The binder covered a patch on a putative divalent-cation tolerance protein from Dinoroseobacter: one face of a helix, the end of another helix with the loop that follows it, and strands bearing aromatic and acidic side chains.

Target sequence: MTEALAPETPLHLSVTCPDVETAKLLGRRALSARLVACANVLPGVSSLYWWQGTLCEDAEVLLSFKTLERHRTALAALIAQGHPYELPAITWIPVAMSDDLVAWITAETEG

Starting minibinder, 83 residues: QSFSPDDILLLQLKVLYRTLKKEPEVPEEVLEALRQAIENEIDQASLQRLAEALRKNEAAVLEAMAKGRVRKAVYDEVIERAQ

Co-folded model of the target and the binder:
Amino acid sequence: MTEALAPETPLHLSVTCPDVETAKLLGRRALSARLVACANVLPGVSSLYWWQGTLCEDAEVLLSFKTLERHRTALAALIAQGHPYELPAITWIPVAMSDDLVAWITAETEG
Amino acid sequence: QSFSPDDILLLQLKVLYRTLKKEPEVPEEVLEALRQAIENEIDQASLQRLAEALRKNEAAVLEAMAKGRVRKAVYDEVIERAQ
Repeated sequence: MTEALAPETPLHLSVTCPDVETAKLLGRRALSARLVACANVLPGVSSLYWWQGTLCEDAEVLLSFKTLERHRTALAALIAQGHPYELPAITWIPVAMSDDLVAWITAETEG
Repeated sequence: QSFSPDDILLLQLKVLYRTLKKEPEVPEEVLEALRQAIENEIDQASLQRLAEALRKNEAAVLEAMAKGRVRKAVYDEVIERAQ
């Protein structure tokens, strides 16, 4: 038995990118595919993480989307396909939104 | 605004260049071939020279890519496109 979010559940989906150019390209790709209504690109992230037994530090860029659960799988796959990292940190959370905002997201992702 | 597969690969090569440049075991010929491919916007001639440099130095390149989290598919794409 799987506890799944309803298809119309609004989501924030995010991933860290190595630079602004990558984030914008992936953002534009997701928008063109009508999988998201909005892409936010936040530079200036300091990422601290363990990788291959080493504590690493990199400057990164956070790419965040507003979308619905019904688009999550395709969106995550599309982002991973274009992402330069072997294991991009793609995460998502359900979010509460106003009815007008949900309607907008729904309309922009119906293509 | 649409984009091409060439736009994706070009950005991936820029990331690859910065990643490999940090690694002293990666020979300069690899870095130079990457620079040329980026500058020439991945024309066929520059891709072929890059593929030659990558194959010649495969072990060092793949190790440096893994250390820098760059997916092997970027390497494979260059090899495939150079054919």

The binder's first helix lay along target T22 and L25, while the loop after its third helix met target P84 to E86 and reached Y49 and W51. All structures and binding outcomes here were computed, and nothing was measured. Each mutant was made from, and compared with, the best design so far, called the incumbent. Replacements always refer to the binder.

## Mutant 1: F3Y

F3Y left predicted affinity about the same and was not kept. Both rings rested against target L25 and R29, and the added hydroxyl found no new partner.

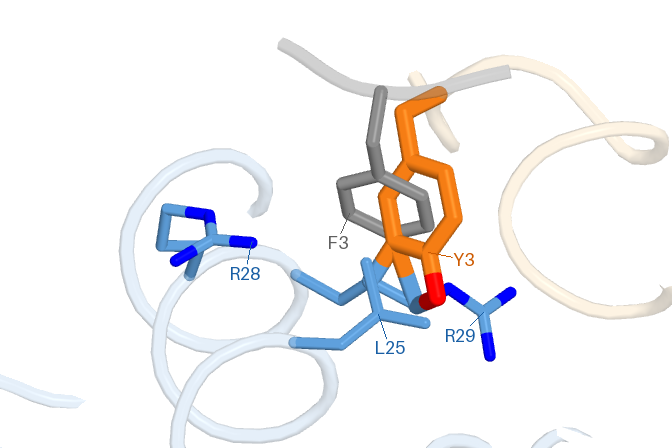
F3Y near target L25, R28 and R29, with the old side chain gray, the new one orange and target residues blue. Only one of the repeated predictions is pictured each time, with dashes for its possible hydrogen bonds; the description keeps to bonds found in a majority of the models.

## Mutant 2: K14R, R71Y

K14R with R71Y was expected to reduce affinity and was dropped. Binder K14 had only grazed target E21, whereas R71, in the binder's loop, had hydrogen-bonded to the backbone of target A80 and H83. The mutant could not be placed reliably. Tyrosine may have failed to supply those bonds, though neither replacement was tested alone.

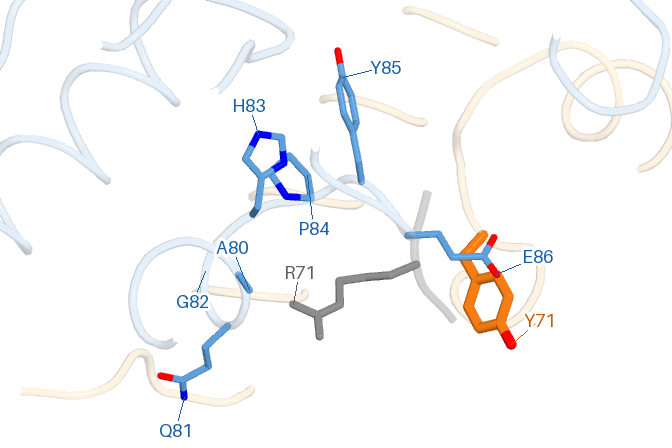
R71Y beside target A80 through E86.

## Mutant 3: D7W

Predicted affinity was lower with D7W, so the starting design stayed. The aspartate, on the first helix, had brushed target L25. Tryptophan may have been too bulky there, but no dependable model of the complex emerged to show it.

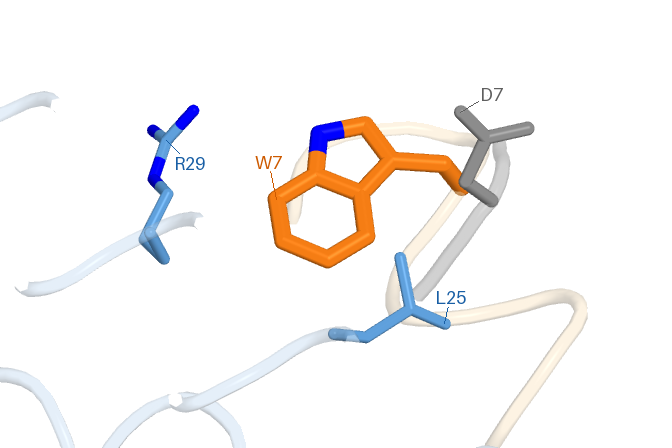
D7W near target L25 and R29.

## Mutant 4: Q12S, V15W

Q12S and V15W together made no clear difference to predicted affinity and were not adopted. Serine kept only a faint touch on target P84. Tryptophan retained valine's packing against target P18 and P84 and also reached Y85, with no net benefit to the pair.

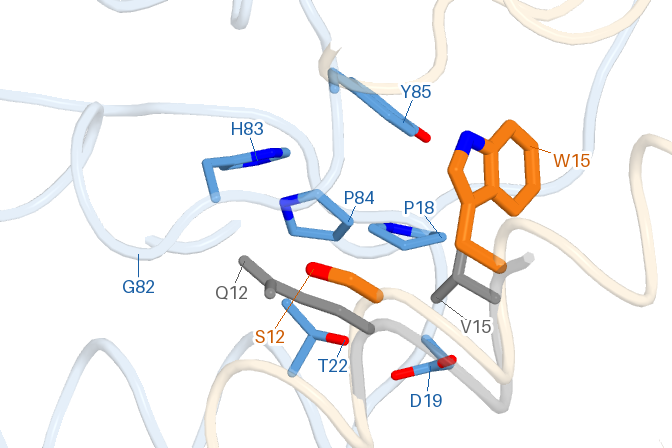
V15W and Q12S with target residues including P18, P84 and Y85.

## Mutant 5: L11N

L11N was expected to enhance affinity and became the incumbent. Leucine had lain against target E21, T22 and L25. Asparagine stayed against the last two and added a hydrogen bond to T22, suggesting that a small, neutral amide suited the threonine hydroxyl better than a hydrocarbon did. Binder I8 also gained packing with target G82, and binder K72 a backbone hydrogen bond to target E86.

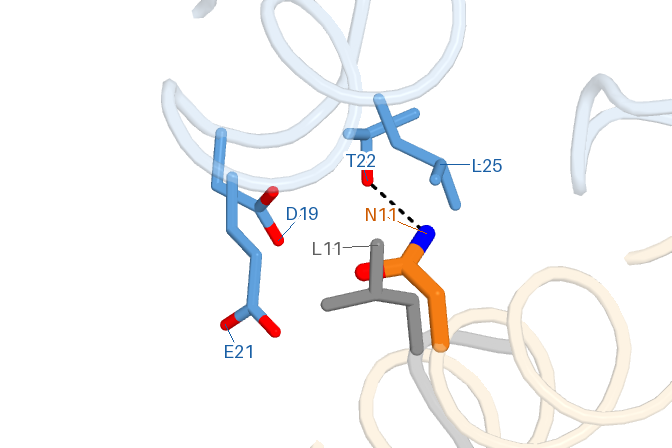
L11N among target D19, E21, T22 and L25.

## Mutant 6: V70F

V70F was predicted to stabilize the complex and was carried forward with L11N. The loop valine had scarcely reached target P84 and E86, while phenylalanine settled against P84. Aromatic rings pair well with proline, which plausibly outweighed losses elsewhere, including binder R71's hydrogen bond to the target H83 backbone.

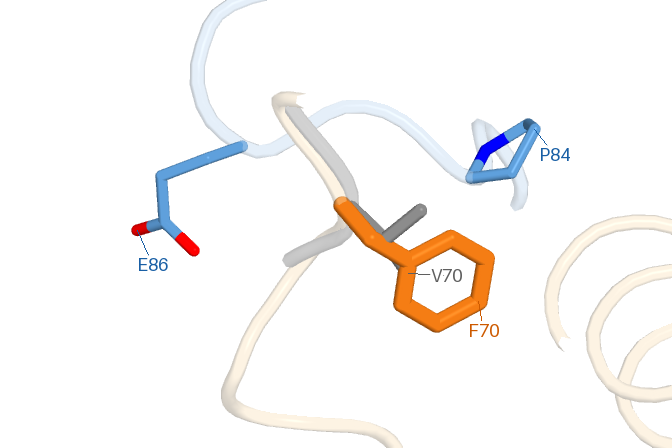
V70F beside target P84 and E86.

## Mutant 7: A66K, G68S

A66K plus G68S lowered predicted affinity and was set aside. At the end of the third helix, binder position 66 kept its backbone hydrogen bond to target W51, and position 68 still made no lasting contact. The contacts did not explain the decline.

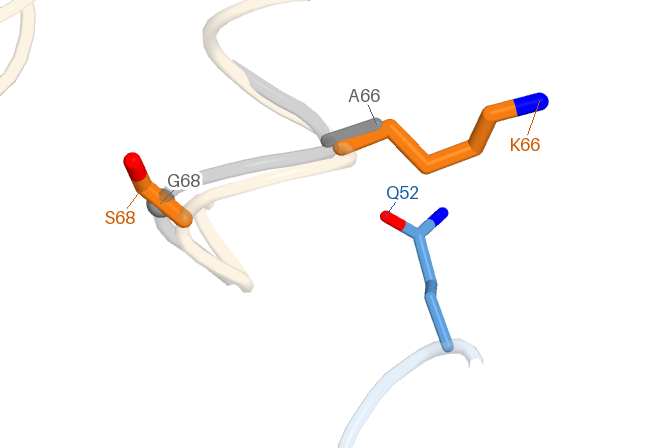
A66K and G68S near target Q52.

## Mutant 8: F3Y, R71S

F3Y with R71S was predicted to destabilize the complex, and the incumbent stood. Tyrosine preserved phenylalanine's packing. Serine hydrogen-bonded to target E86 but gave up arginine's bond to the A80 backbone and its packing against Q81, Y85 and E86. Since F3Y alone had been neutral in the starting design, the shortened side chain at 71 was the likelier cause.

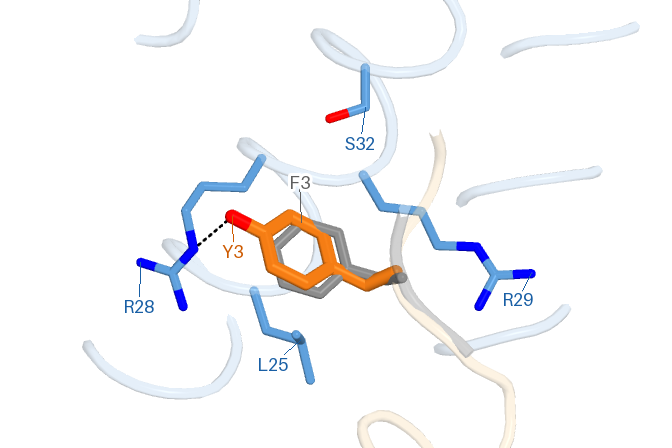
F3Y with target L25, R28, R29 and S32.

## Mutant 9: Q1T, S4D

Predicted affinity held steady with Q1T and S4D, and neither was retained. Binder position 1 lost a backbone hydrogen bond to target S32, and position 4 a glancing contact with target R29. These N-terminal contacts seemed dispensable.

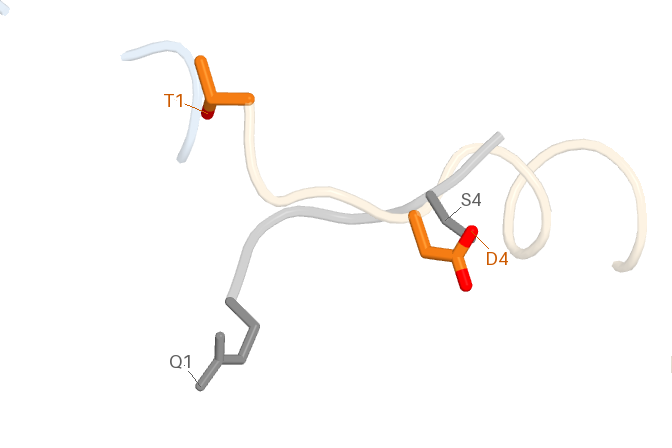
Q1T and S4D, with the old binder laid onto the new pose and no target residue close enough to draw.

## Mutant 10: F3L, N11H

The combination of F3L and N11H was expected to reduce affinity and was discarded. Leucine lost phenylalanine's contact with target R28. Histidine still hydrogen-bonded to target T22 and added packing there and on E21, but binder I8 came away from target L25 and G82. Despite new contacts elsewhere, the first helix may have fitted less well, through either replacement.

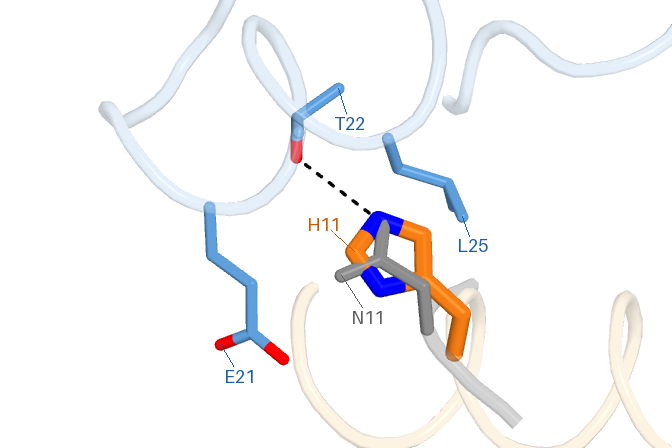
N11H beside target E21, T22 and L25.

## Mutant 11: S2Q, R71W

With S2Q and R71W, predicted affinity was far lower, leaving the incumbent in place. Binder S2 had been marginal to the interface, while R71 had bonded to the target A80 backbone and lain against Q81, Y85 and E86. The mutant's binding mode was uncertain, but the result again hinted that a bulky ring did not suit position 71.

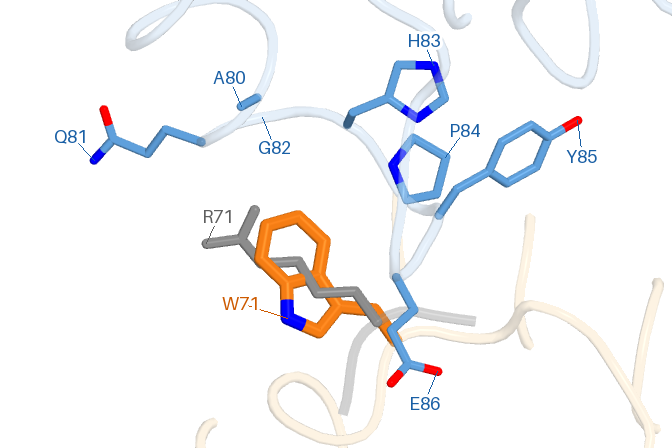
R71W alongside target A80 through E86.

## Mutant 12: R69H, K72E

R69H and K72E were jointly predicted to destabilize the complex and were not kept. Histidine remained against target Y49 and W51 but lost arginine's salt bridges to D58 and E60 and its contacts with Y85, probably because it is shorter and mostly uncharged. Binder E72 kept the backbone bond to target E86, though its negative charge may also have been unwelcome.

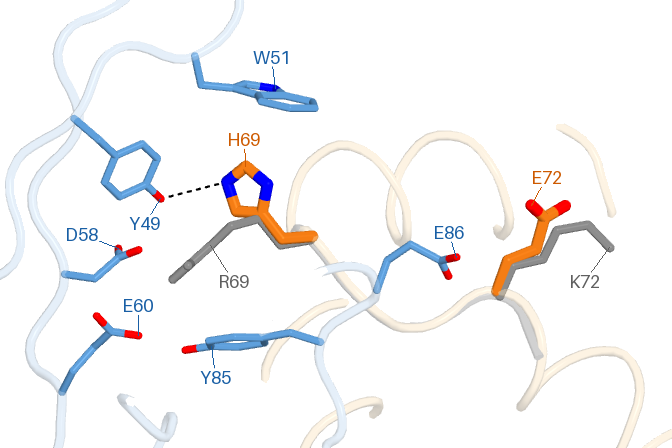
R69H and K72E with target Y49, W51, D58, E60, Y85 and E86.

## Mutant 13: N11E

N11E was expected to reduce affinity sharply, so asparagine stayed. Glutamate lay against target E21 and T22, lost the hydrogen bond to T22, and brought its negative charge close to target D19. Repulsion from this acidic patch was the likely reason.

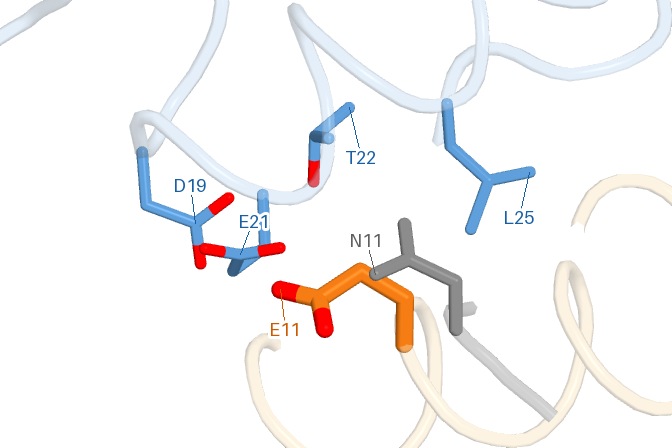
N11E among target D19, E21, T22 and L25.

## Mutant 14: K67V

K67V had little effect on predicted affinity and was passed over. Lysine and valine alike only skimmed target W51 and Q52, consistent with a peripheral position on the third helix.

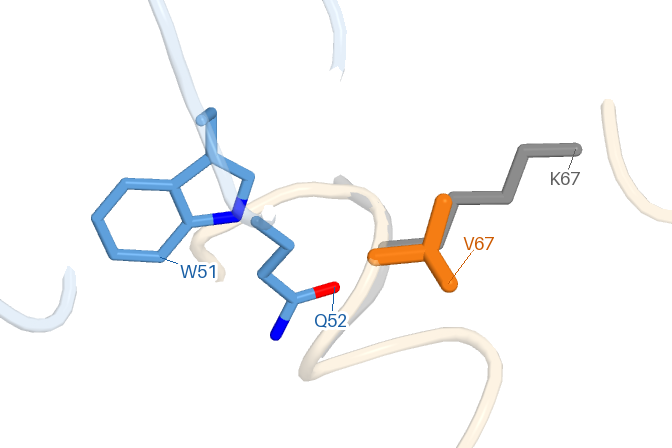
K67V near target W51 and Q52.

## Mutant 15: D6P, R71K

Predicted affinity was higher with D6P and R71K, and both joined the incumbent. Arginine's side chain had hydrogen-bonded to the backbone of target A80, whereas lysine's reached those of A80, Q81 and H83. Its compact ammonium group probably fitted the carbonyls exposed where that target helix ends. Binder position 6 made no persistent contact before or after, but proline could have contributed by shaping the start of the first helix.

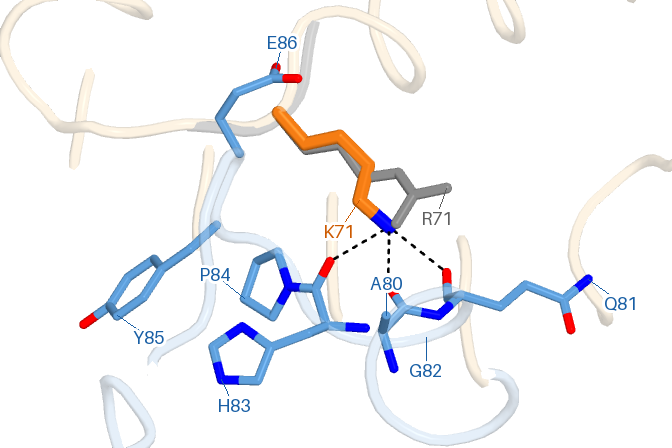
R71K beside target A80 through E86.

## Mutant 16: D7P, Q12Y

D7P with Q12Y was predicted to destabilize the complex greatly and was dropped. Proline largely lost aspartate's packing against target L25. Tyrosine moved glutamine's hydrogen bond from the target G82 backbone to that of Q81, and spread over G82, H83 and P84. A second consecutive proline may have distorted the helix, but the contacts did not account for so large a fall.

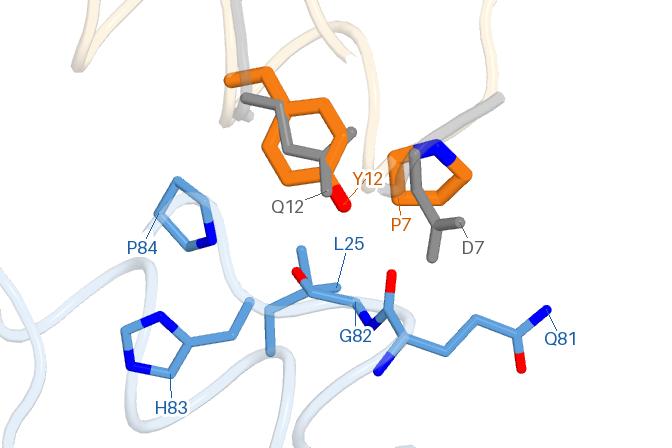
Q12Y and D7P with target L25 and Q81 through P84.

## Mutant 17: S2Y

S2Y left predicted affinity essentially unchanged, and the incumbent remained. Neither side chain engaged the target consistently. Binder P5 gained packing and D7 a salt bridge, both with target R29, without evident benefit.

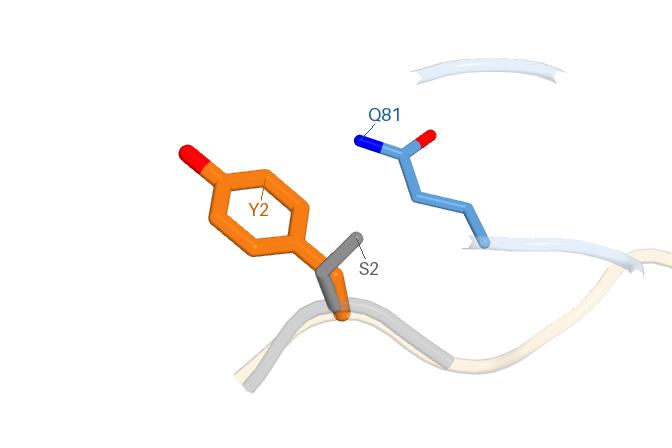
S2Y with target Q81.

## Mutant 18: K71L

K71L gave a much lower predicted affinity and was rejected. Leucine's side chain cannot donate the hydrogen bonds that lysine had made to the backbone of target A80, Q81 and H83. No trustworthy arrangement of the complex was obtained, but this lone replacement tied the loss to position 71.

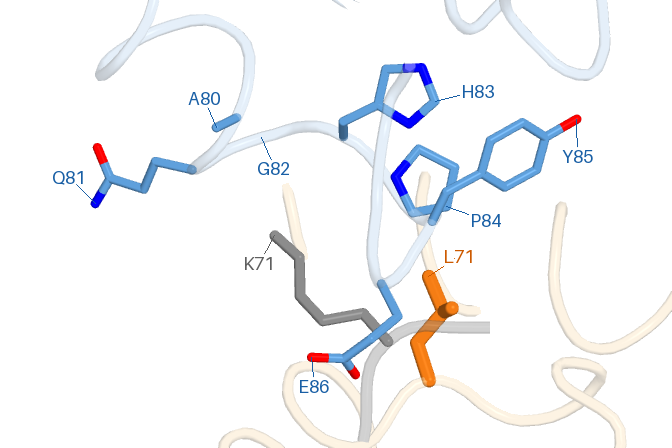
K71L laid onto the earlier design's pose, beside target A80 through E86.

## Mutant 19: V15G, F70L

V15G plus F70L was expected to reduce affinity steeply and was not adopted. Glycine abandoned valine's packing against target P18 and P84, and binder Q12 also left P84, while leucine at 70 still met it. Glycine probably opened a gap and loosened the helix, although its effect was not separated from the loss of the aromatic ring.

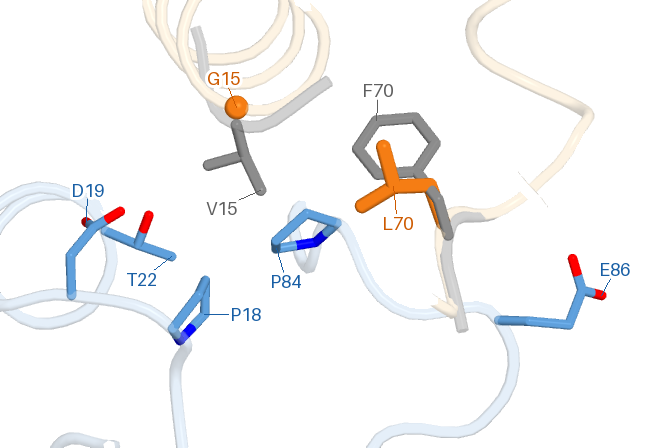
F70L and V15G with target P18, D19, T22, P84 and E86.

## The final design and what the target wants

Mutant 15 was the overall best, carrying D6P, L11N, V70F and R71K, with a predicted affinity far above that of the start and a confidently modelled interface.

Final sequence: QSFSPPDILLNQLKVLYRTLKKEPEVPEEVLEALRQAIENEIDQASLQRLAEALRKNEAAVLEAMAKGRFKKAVYDEVIERAQ

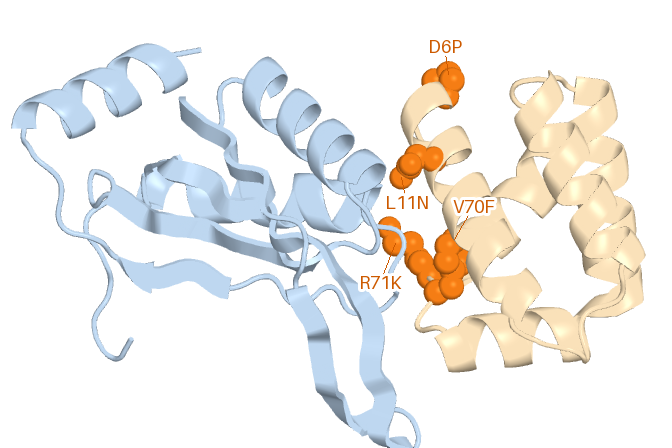
The whole final complex, target pale blue and binder pale orange, with side chains that differ from the start as orange spheres.

In the binder's loop, the predictions favored arginine at 69, lying against target Y49, W51 and Y85 and pairing with D58 and E60. They favored phenylalanine at 70 against target P84 and, as part of a paired replacement, lysine at 71 to bond with the target backbone at the helix end.

On the first helix, they favored a small, neutral hydrogen-bonding side chain at 11, facing target T22, and apparently a hydrophobic one at 15, over target P18 and P84. Binder K14 and R18 complemented target E21 and D19 with salt bridges. Binder positions 1 to 4 and 67 tolerated several replacements without gain.

The predictions disfavored negative charge at 11 and leucine at 71 most clearly. On the less certain evidence of paired replacements, they also argued against aromatic or short side chains at 71, histidine at 11 or 69, glycine at 15 and proline at 7.